Scientist: The target is the small subunit of bacterial nitrite reductase [NAD(P)H].

Target sequence: MTEWIEACGAGDVDEEDVIRFDHEGRVYAIYRSPEDRYFATDGLCTHEQISLADGLVMDDIIECPKHNGRFNYKTGEAKGAPVCVNLRTYPVRVEGGMVFIEV

Starting binder: GEKEEFEKLFKELIRYLRKLYKLIKNPEGDEEYKKKQFERIAERIEELIEELIKKGNYKFSYKYKFKVIFLYFIYIFLKKKANQ

Backbone model:
């Protein structure tokens, strides 16, 4: 049912930043925390379908580039209005310098 | 030690300069949102530069001192772009 897919190189994501990953018509966001850990969520903001990869990562928060929409990218939790729908998260594994996500 | 602390602050400065660049390039945010985030990011950048200058005053850190000066000029350039 689920499978691990290769999303990007570990070096493709700067510390405290995010990139967009497209796979089979779906958009994902791959994050690297200040503590050098990797995370993955749906890549589009639940409010207006804006790419979260264009937003600001501040600690454990991803800020939607258009509005005050904020999510915890480690848990997917929507952090208040205007966003109220959590992001789906995906398990992440880093092996051999590559980032894999389970979709 | 002091070198490790300096390097940690230096890496944070680089991360904040990237955030500022990303904010300037962001086509989506309205003026009020961008102003709030700019002030937040710029304040931290200025704190980091001040702290790095204070710590970079030990003589075996010439490479880092030059790097901080270079990043300060990048910050000034980005700040000017943000105010257009």
């Amino acid at each position: 049912m689920t499978e691990w897919i290769e999303a990007c190189g570990a070096g493709d994501v700067d510390e405290e930043d995010v990139i967009r990953f497209d796979h089979e018509g779906r958009v994902y966001a791959i994050y690297r925390s200040p503590e050098d850990r990797y995370f993955a969520t749906d890549g589009l903001c639940t409010h207006e379908q804006i790419s979260l990869a264009d937003g600001l990562v501040m600690d454990d928060i991803i800020e939607c580039p258009k509005h005050n929409g904020r999510f915890n990218y480690k848990t997917g939790e929507a952090k208040g209005a205007p966003v109220c729908v959590n992001l789906r998260t995906y398990p992440v594994r880093v092996e051999g310098g590559m980032v894999f996500i389970e979709v | 030690g002091e070198k490790e602390e300096f390097e940690k602050l230096f890496k944070e400065l680089i991360r904040y300069l990237r955030k500022l660049y990303k904010l300037i390039k962001n086509p989506e945010g309205d003026e009020e949102y961008k102003k709030k985030q700019f002030e937040r990011i710029a304040e931290r950048i200025e704190e980091l530069i001040e702290e790095l200058i204070k710590k970079g005053n030990y003589k075996f850190s010439y490479k880092y001192k030059f790097k901080v000066i270079f990043l300060y000029f990048i910050y000034i350039f980005l700040k000017k772009k943000a105010n257009q």

Colleague: Nothing here is measured; all structures and binding effects are a model's predictions.

Scientist: What does R15M+R18K+I41M do to the predicted strength of the complex?

Colleague: Weakens it greatly, leaving no reliable placement. In binder helix 1, R15 forms salt bridges with target E15 and E16, and R18 with target D14. Methionine has no charge and lysine is shorter, so that pairing probably suffers. I41, in helix 2, only grazes the target.

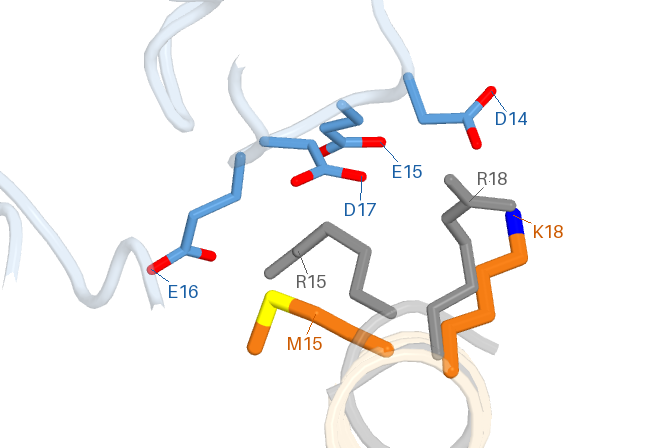
R15M and R18K near target D14, E15, E16 and D17, with old side chains gray, new ones orange and target residues blue. Dashes in these pictures mark polar contacts in a single prediction; some don't hold up in repeat predictions, and the text doesn't count them.

Scientist: Is R15E+Y16L+D30E+R40K predicted to bind more strongly, more weakly or the same?

Colleague: Much more weakly, with no dependable pose. Binder position 15 now brings negative charge to an acidic patch. In helix 2, R40 lies against target M58 and pairs with E63, which lysine may do less well. Binder Y16 and D30 had only glancing contacts.

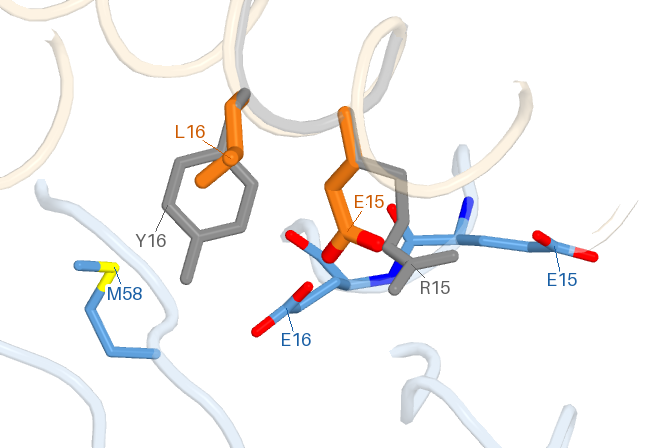
R15E and Y16L, overlaid on the earlier pose, near target E15, E16 and M58.

Scientist: Does R18I+N26Q+E28K push predicted affinity up or down?

Colleague: Far down, and the docking becomes uncertain. Isoleucine cannot keep the salt bridge to target D14. In the binder's loop, N26 hydrogen-bonds to the target P65 backbone, and E28 rests against target I50 and K66, where lysine could meet repulsion.

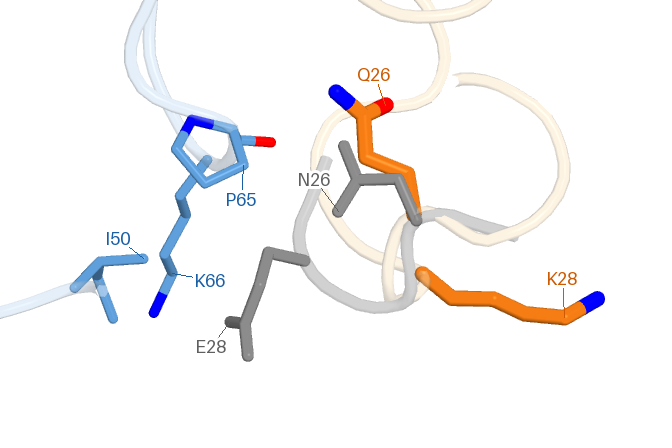
N26Q and E28K, overlaid on the earlier pose, near target I50, P65 and K66.

Scientist: What is the expected outcome of R15H+N26L+E28Y+Q37H?

Colleague: Likely impaired against the starting design, which is still the working design. The pose shifts. Binder H15 trades its salt bridges for a hydrogen bond to the target E15 backbone, plausibly a poor exchange. Binder L26 moves to target E63, Y28 to N68, and H37 from L56 to M58.

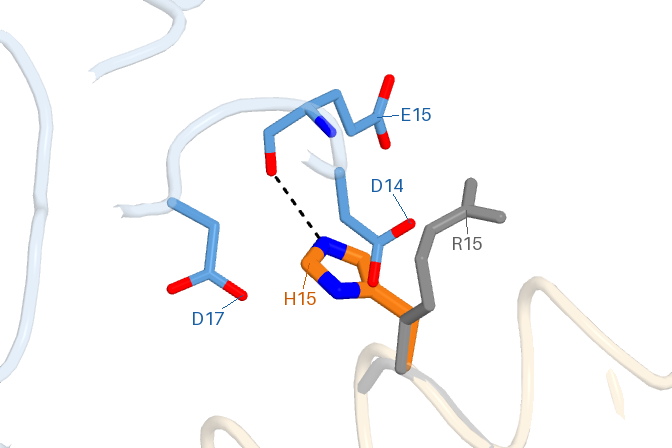
R15H near target D14, E15 and D17, with the old binder overlaid on the new pose.

Scientist: Does K11R+E28V+F70T give better predicted affinity?

Colleague: Yes, and it becomes the working design. As the pose shifts, binder V28 settles against target D54 and P65, perhaps because a small, neutral side chain fits there. Binder Y16 gains a hydrogen bond to target E16, though R18 and K19 lose salt bridges. Binder R11 just brushes target E15, and T70, in helix 3, makes no lasting contact. The credit cannot be divided.

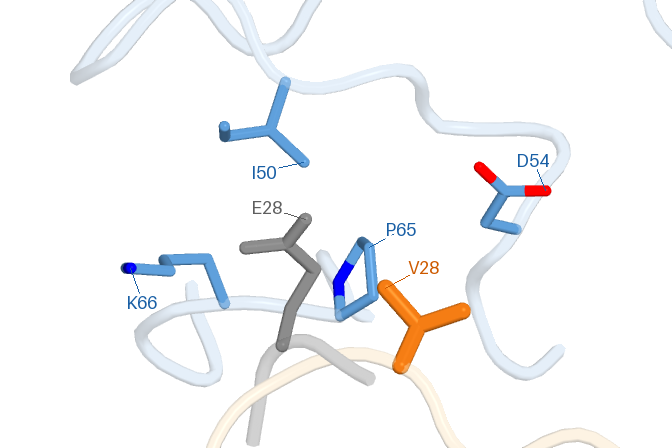
E28V among target I50, D54, P65 and K66.

Scientist: How does Y33H+R40Y+I41D affect the modelled complex?

Colleague: It weakens it severely, and no convincing pose remains. All sit in binder helix 2. Y33 covers target C64 and P65, R40 pairs with E63, and I41 touches L56. Removing a positive charge and putting aspartate against leucine both look unfavorable.

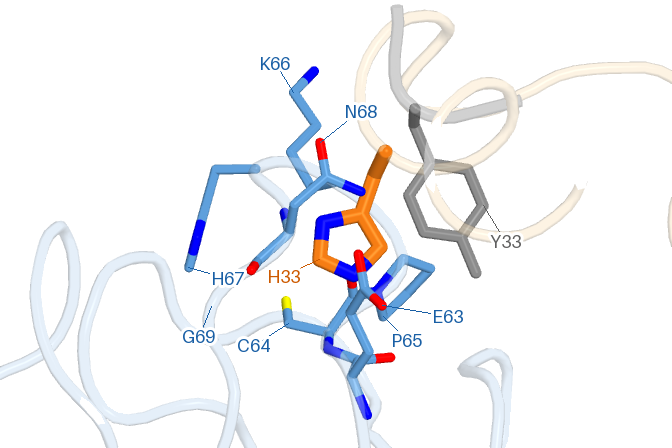
Y33H, overlaid on the earlier pose, beside target residues E63 through G69.

Scientist: Sort R15E+Y16R+R44F: predicted stronger, weaker or unchanged?

Colleague: Far weaker, with no trustworthy placement. Binder R15 pairs with target E15 and E16, Y16 packs against E16 and M58, and R44 in helix 2 pairs with D59. A new arginine at 16 apparently cannot offset reversing one neighboring charge and removing the other arginine.

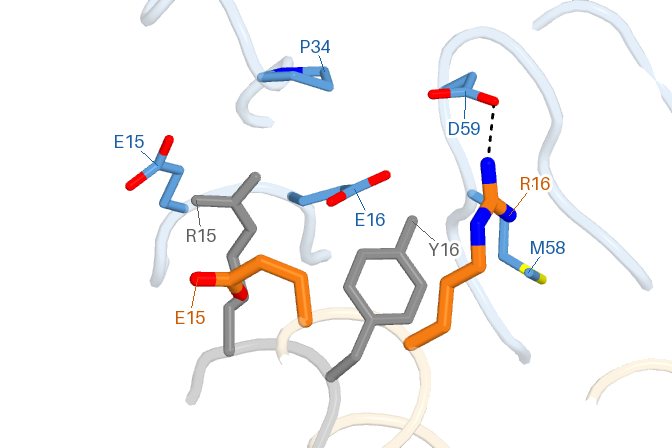
Y16R and R15E near target E15, E16, M58 and D59.

Scientist: Your opinion on K22E+E32P+K36E+R40N: expected affinity up or down?

Colleague: Sharply down, without a settled pose. Binder K22 in helix 1 pairs with target D14 and D17, K36 touches N68, and R40 pairs with E63. Stripping these positive charges probably suits the acidic surface badly. Binder position 32 has no steady contact, but proline could disturb helix 2.

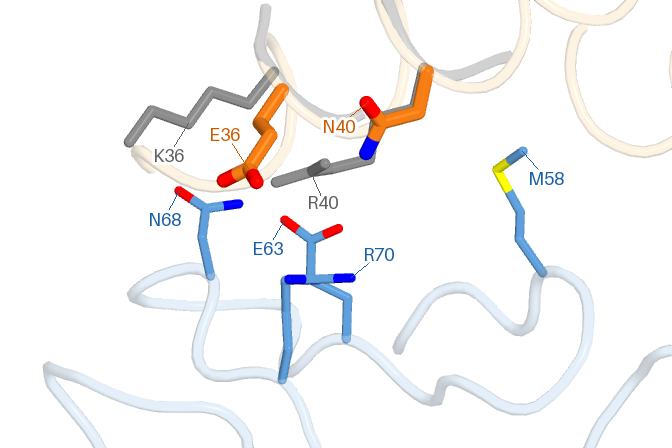
R40N and K36E, overlaid on the earlier pose, near target M58, E63, N68 and R70.

Scientist: How is R15M+Y16E+K36P expected to compare with the working design?

Colleague: Likely much impaired, in a shifted pose. Binder M15 still touches target E15, but without salt bridges. The binder's new E16 faces the target's own E16, turning a hydrogen bond into likely repulsion. Binder P36 scarcely reaches target N68.

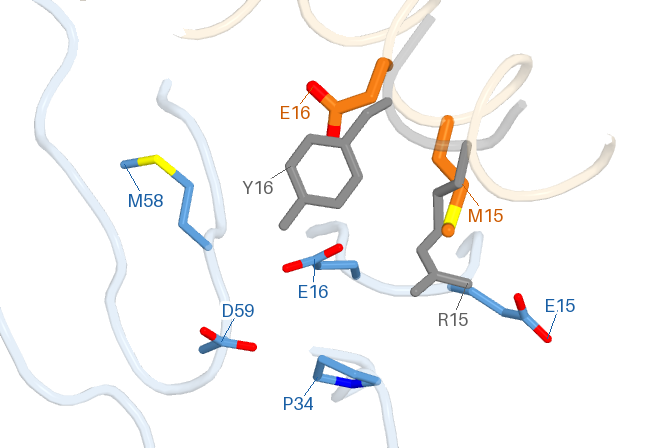
R15M and Y16E near target E15, E16, M58 and D59.

Scientist: Is K22I+K36R+I41V predicted to improve affinity?

Colleague: No, it is far poorer, and the binder docks differently. Binder I22 leaves target D14 and D17 for L56, R36 loses hold of N68, and V41 moves from L56 to M58. With the whole pose changed, these contacts single out no cause.

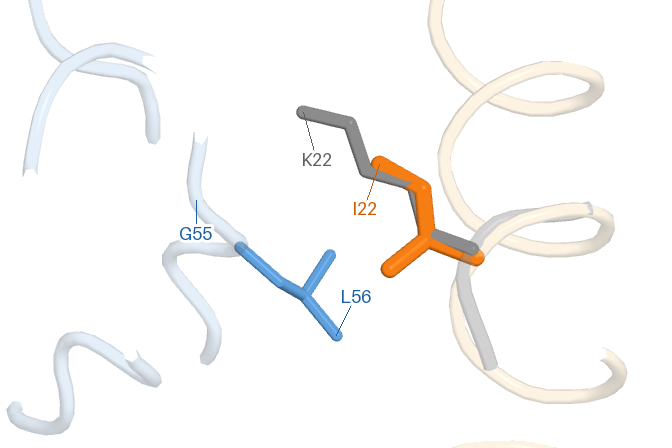
K22I near target G55 and L56, with the old binder overlaid on the new pose.

Scientist: What does R15V+R40Y+R44N do to predicted binding?

Colleague: Weakens it greatly, and the placement is unreliable. The binder's R15 pairs with target E15 and E16, R40 with E63, and R44 with D59. Neutral replacements cannot form those salt bridges, which probably hold both helices in place.

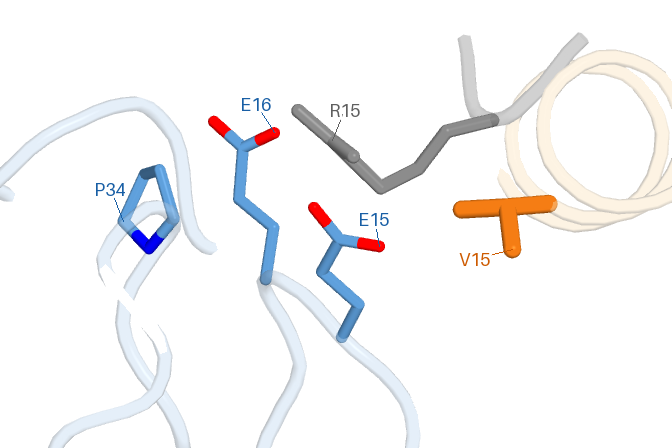
R15V near target E15, E16 and P34.

Scientist: Which predicted bin takes L17I+K19A+Y33F+R40E: stronger, weaker or no change?

Colleague: Weaker by a wide margin, with no clear pose. In binder helix 1, K19 hydrogen-bonds to the backbone of target E16 and V57, which alanine's side chain cannot do, while L17 has no steady contact. Binder E40 would likely repel target E63. Any effect of F33, by target C64 and P65, is obscured.

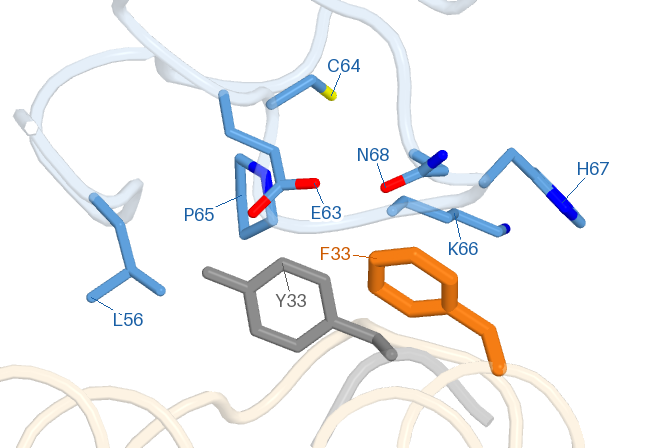
Y33F near target L56 and residues E63 through N68.

Scientist: Which way does R15M+Y16T+Y33H move the computed affinity?

Colleague: Down. Binder M15 loses the salt bridges, and T16 no longer reaches target E16 or M58. Binder H33 turns from target C64 and P65 toward K66, H67 and N68. Binder K19 gains a salt bridge to target E16, apparently too little compensation.

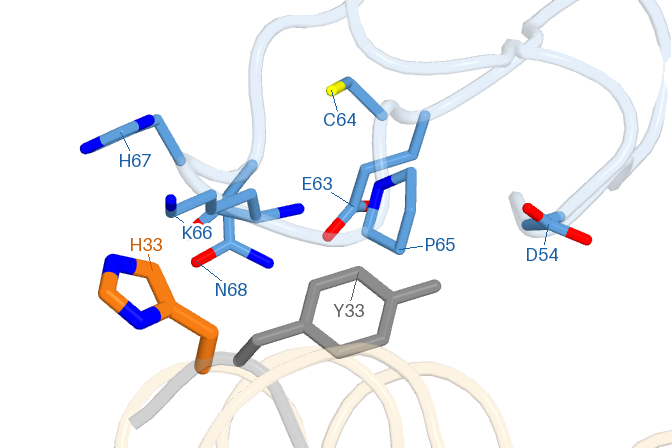
Y33H near target D54 and residues E63 through N68.

Scientist: What outcome is expected for R11L+Y16F+K22F+I41A?

Colleague: Likely much impaired, with no credible docking. Binder F16 lacks the hydroxyl that bonds to target E16, F22 puts a nonpolar ring by D14 and D17, and A41 offers L56 less surface. Binder R11 was only marginally involved. Several of these could contribute.

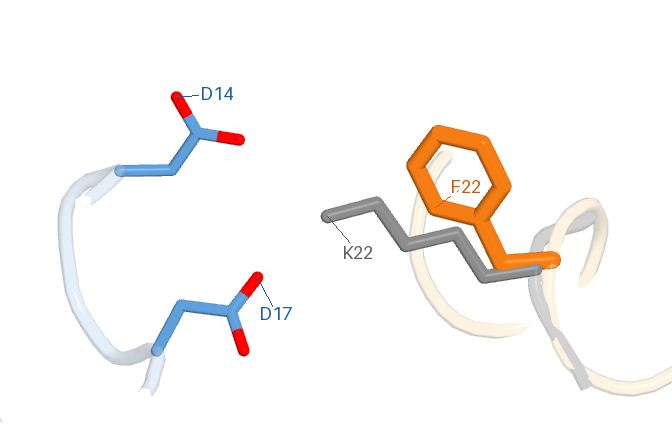
K22F, overlaid on the earlier pose, near target D14 and D17.

Scientist: Should R11K+K22S+G29F+Q37N bind better than the working design?

Colleague: No, predicted affinity is about equal, so the working design stays. Binder K11 and S22 make no steady contact, F29 in the loop rests on target P65, and N37 keeps the L56 contact and the hydrogen bond to E63. K22's salt bridges seem dispensable here, though other gains may mask their loss.

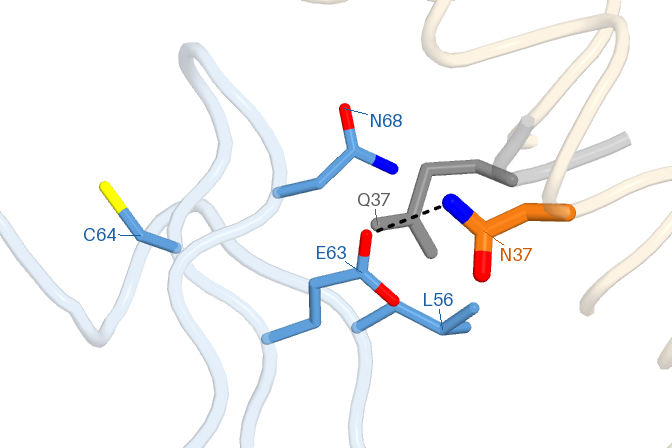
Q37N near target L56, E63, C64 and N68.

Scientist: What does D30T+Y33F+K36R+Q37N do to the modelled strength?

Colleague: Strengthens it, making this the working design. Binder loop position 30, previously unengaged, now touches target K66 and forms a backbone hydrogen bond with P65. Binder F33 extends its packing from target C64 and P65 to G55, L56 and E63. Binder R36 adds a salt bridge to target E63 and a hydrogen bond to N68, while N37 keeps its bond to E63. Fuller packing and charge pairing plausibly help, but F33 and R36 also appear in much weaker designs, so context matters.

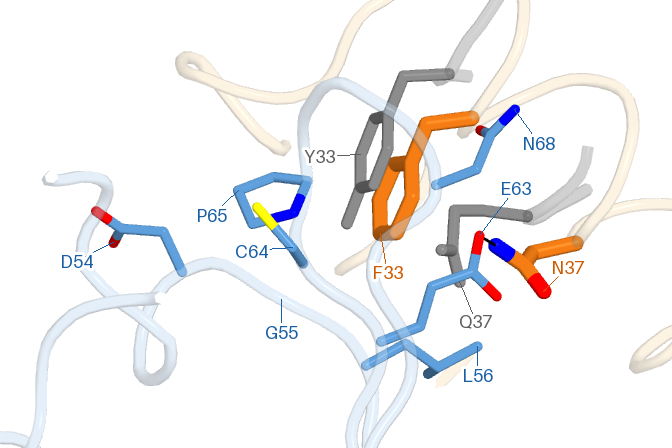
Y33F and Q37N near target G55, L56, E63, C64 and P65.

Scientist: Is R15Q+N37A+I41Y a predicted stronger binder, weaker binder or neither?

Colleague: Weaker. Binder Q15 bonds to the target E15 backbone but forms no salt bridges, and A37 loses the hydrogen bond to target E63. Binder A37 and Y41 still touch target L56, while Y16 loses its packing on target E16 and M58. The lost polar pairings probably matter.

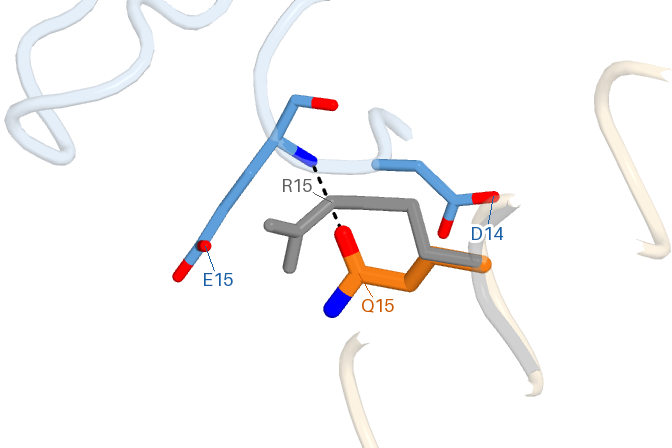
R15Q near target D14 and E15, with the old binder overlaid on the new pose.

Scientist: Would R15S+K19E+N26D+V28A raise or lower predicted affinity?

Colleague: Lower it greatly, leaving no reliable pose. Binder S15 lacks the charge for target E15 and E16. Binder K19 bonds to the target's backbone at E16 and V57, and N26 at D54; acidic replacements cannot donate those hydrogen bonds. Binder A28 offers target D54 and P65 less packing.

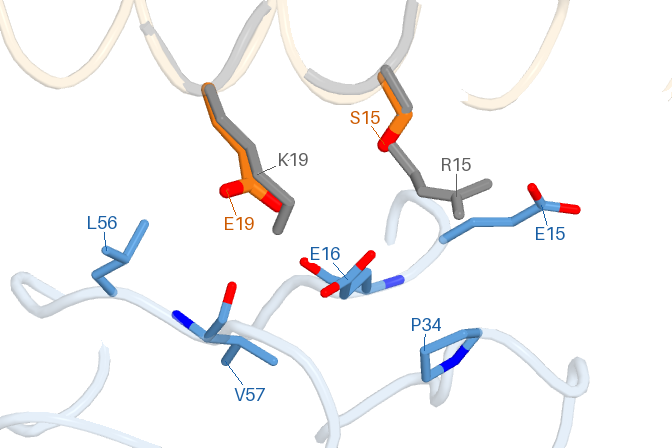
R15S and K19E, overlaid on the earlier pose, near target E15, E16, L56 and V57.

Scientist: Which design is best overall?

Colleague: The one combining K11R+E28V+F70T with D30T+Y33F+K36R+Q37N. It has a confidently modelled interface and is predicted to bind far better than the start.

Final binder: GEKEEFEKLFRELIRYLRKLYKLIKNPVGTEEFKKRNFERIAERIEELIEELIKKGNYKFSYKYKFKVITLYFIYIFLKKKANQ

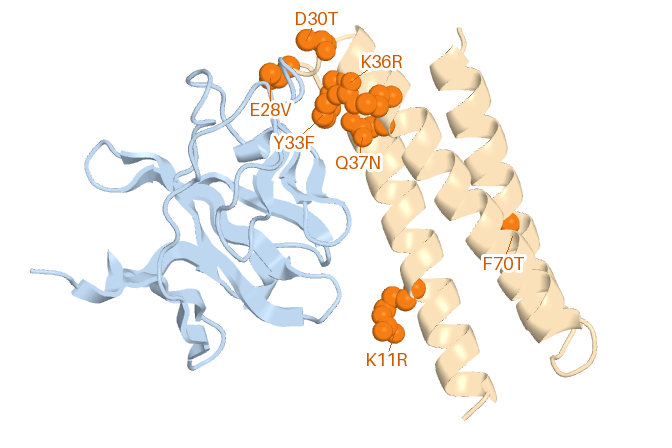
The final complex, with the target pale blue, the binder pale orange and side chains that differ from the start as orange spheres.

Scientist: What does this target want from a binder?

Colleague: The predictions favor positive side chains along its acidic surface: binder R15 for target E15 and E16, R18 for D14, R36 and R40 for E63, and R44 for D59. Every design replacing R15 or R40 fares worse, even with lysine at 40, though other substitutions always come along. Binder K22, paired with target D17, seems more negotiable.

They also favor hydrogen-bond donors: binder Y16 for target E16, N37 for E63, and K19 and N26 for the target's backbone. Packing comes from binder V28, F33 and I41 around target L56 and P65, with T30 holding the P65 backbone. They disfavor acidic side chains facing the target's acids, proline in helix 2, and trading the central arginines for neutral residues.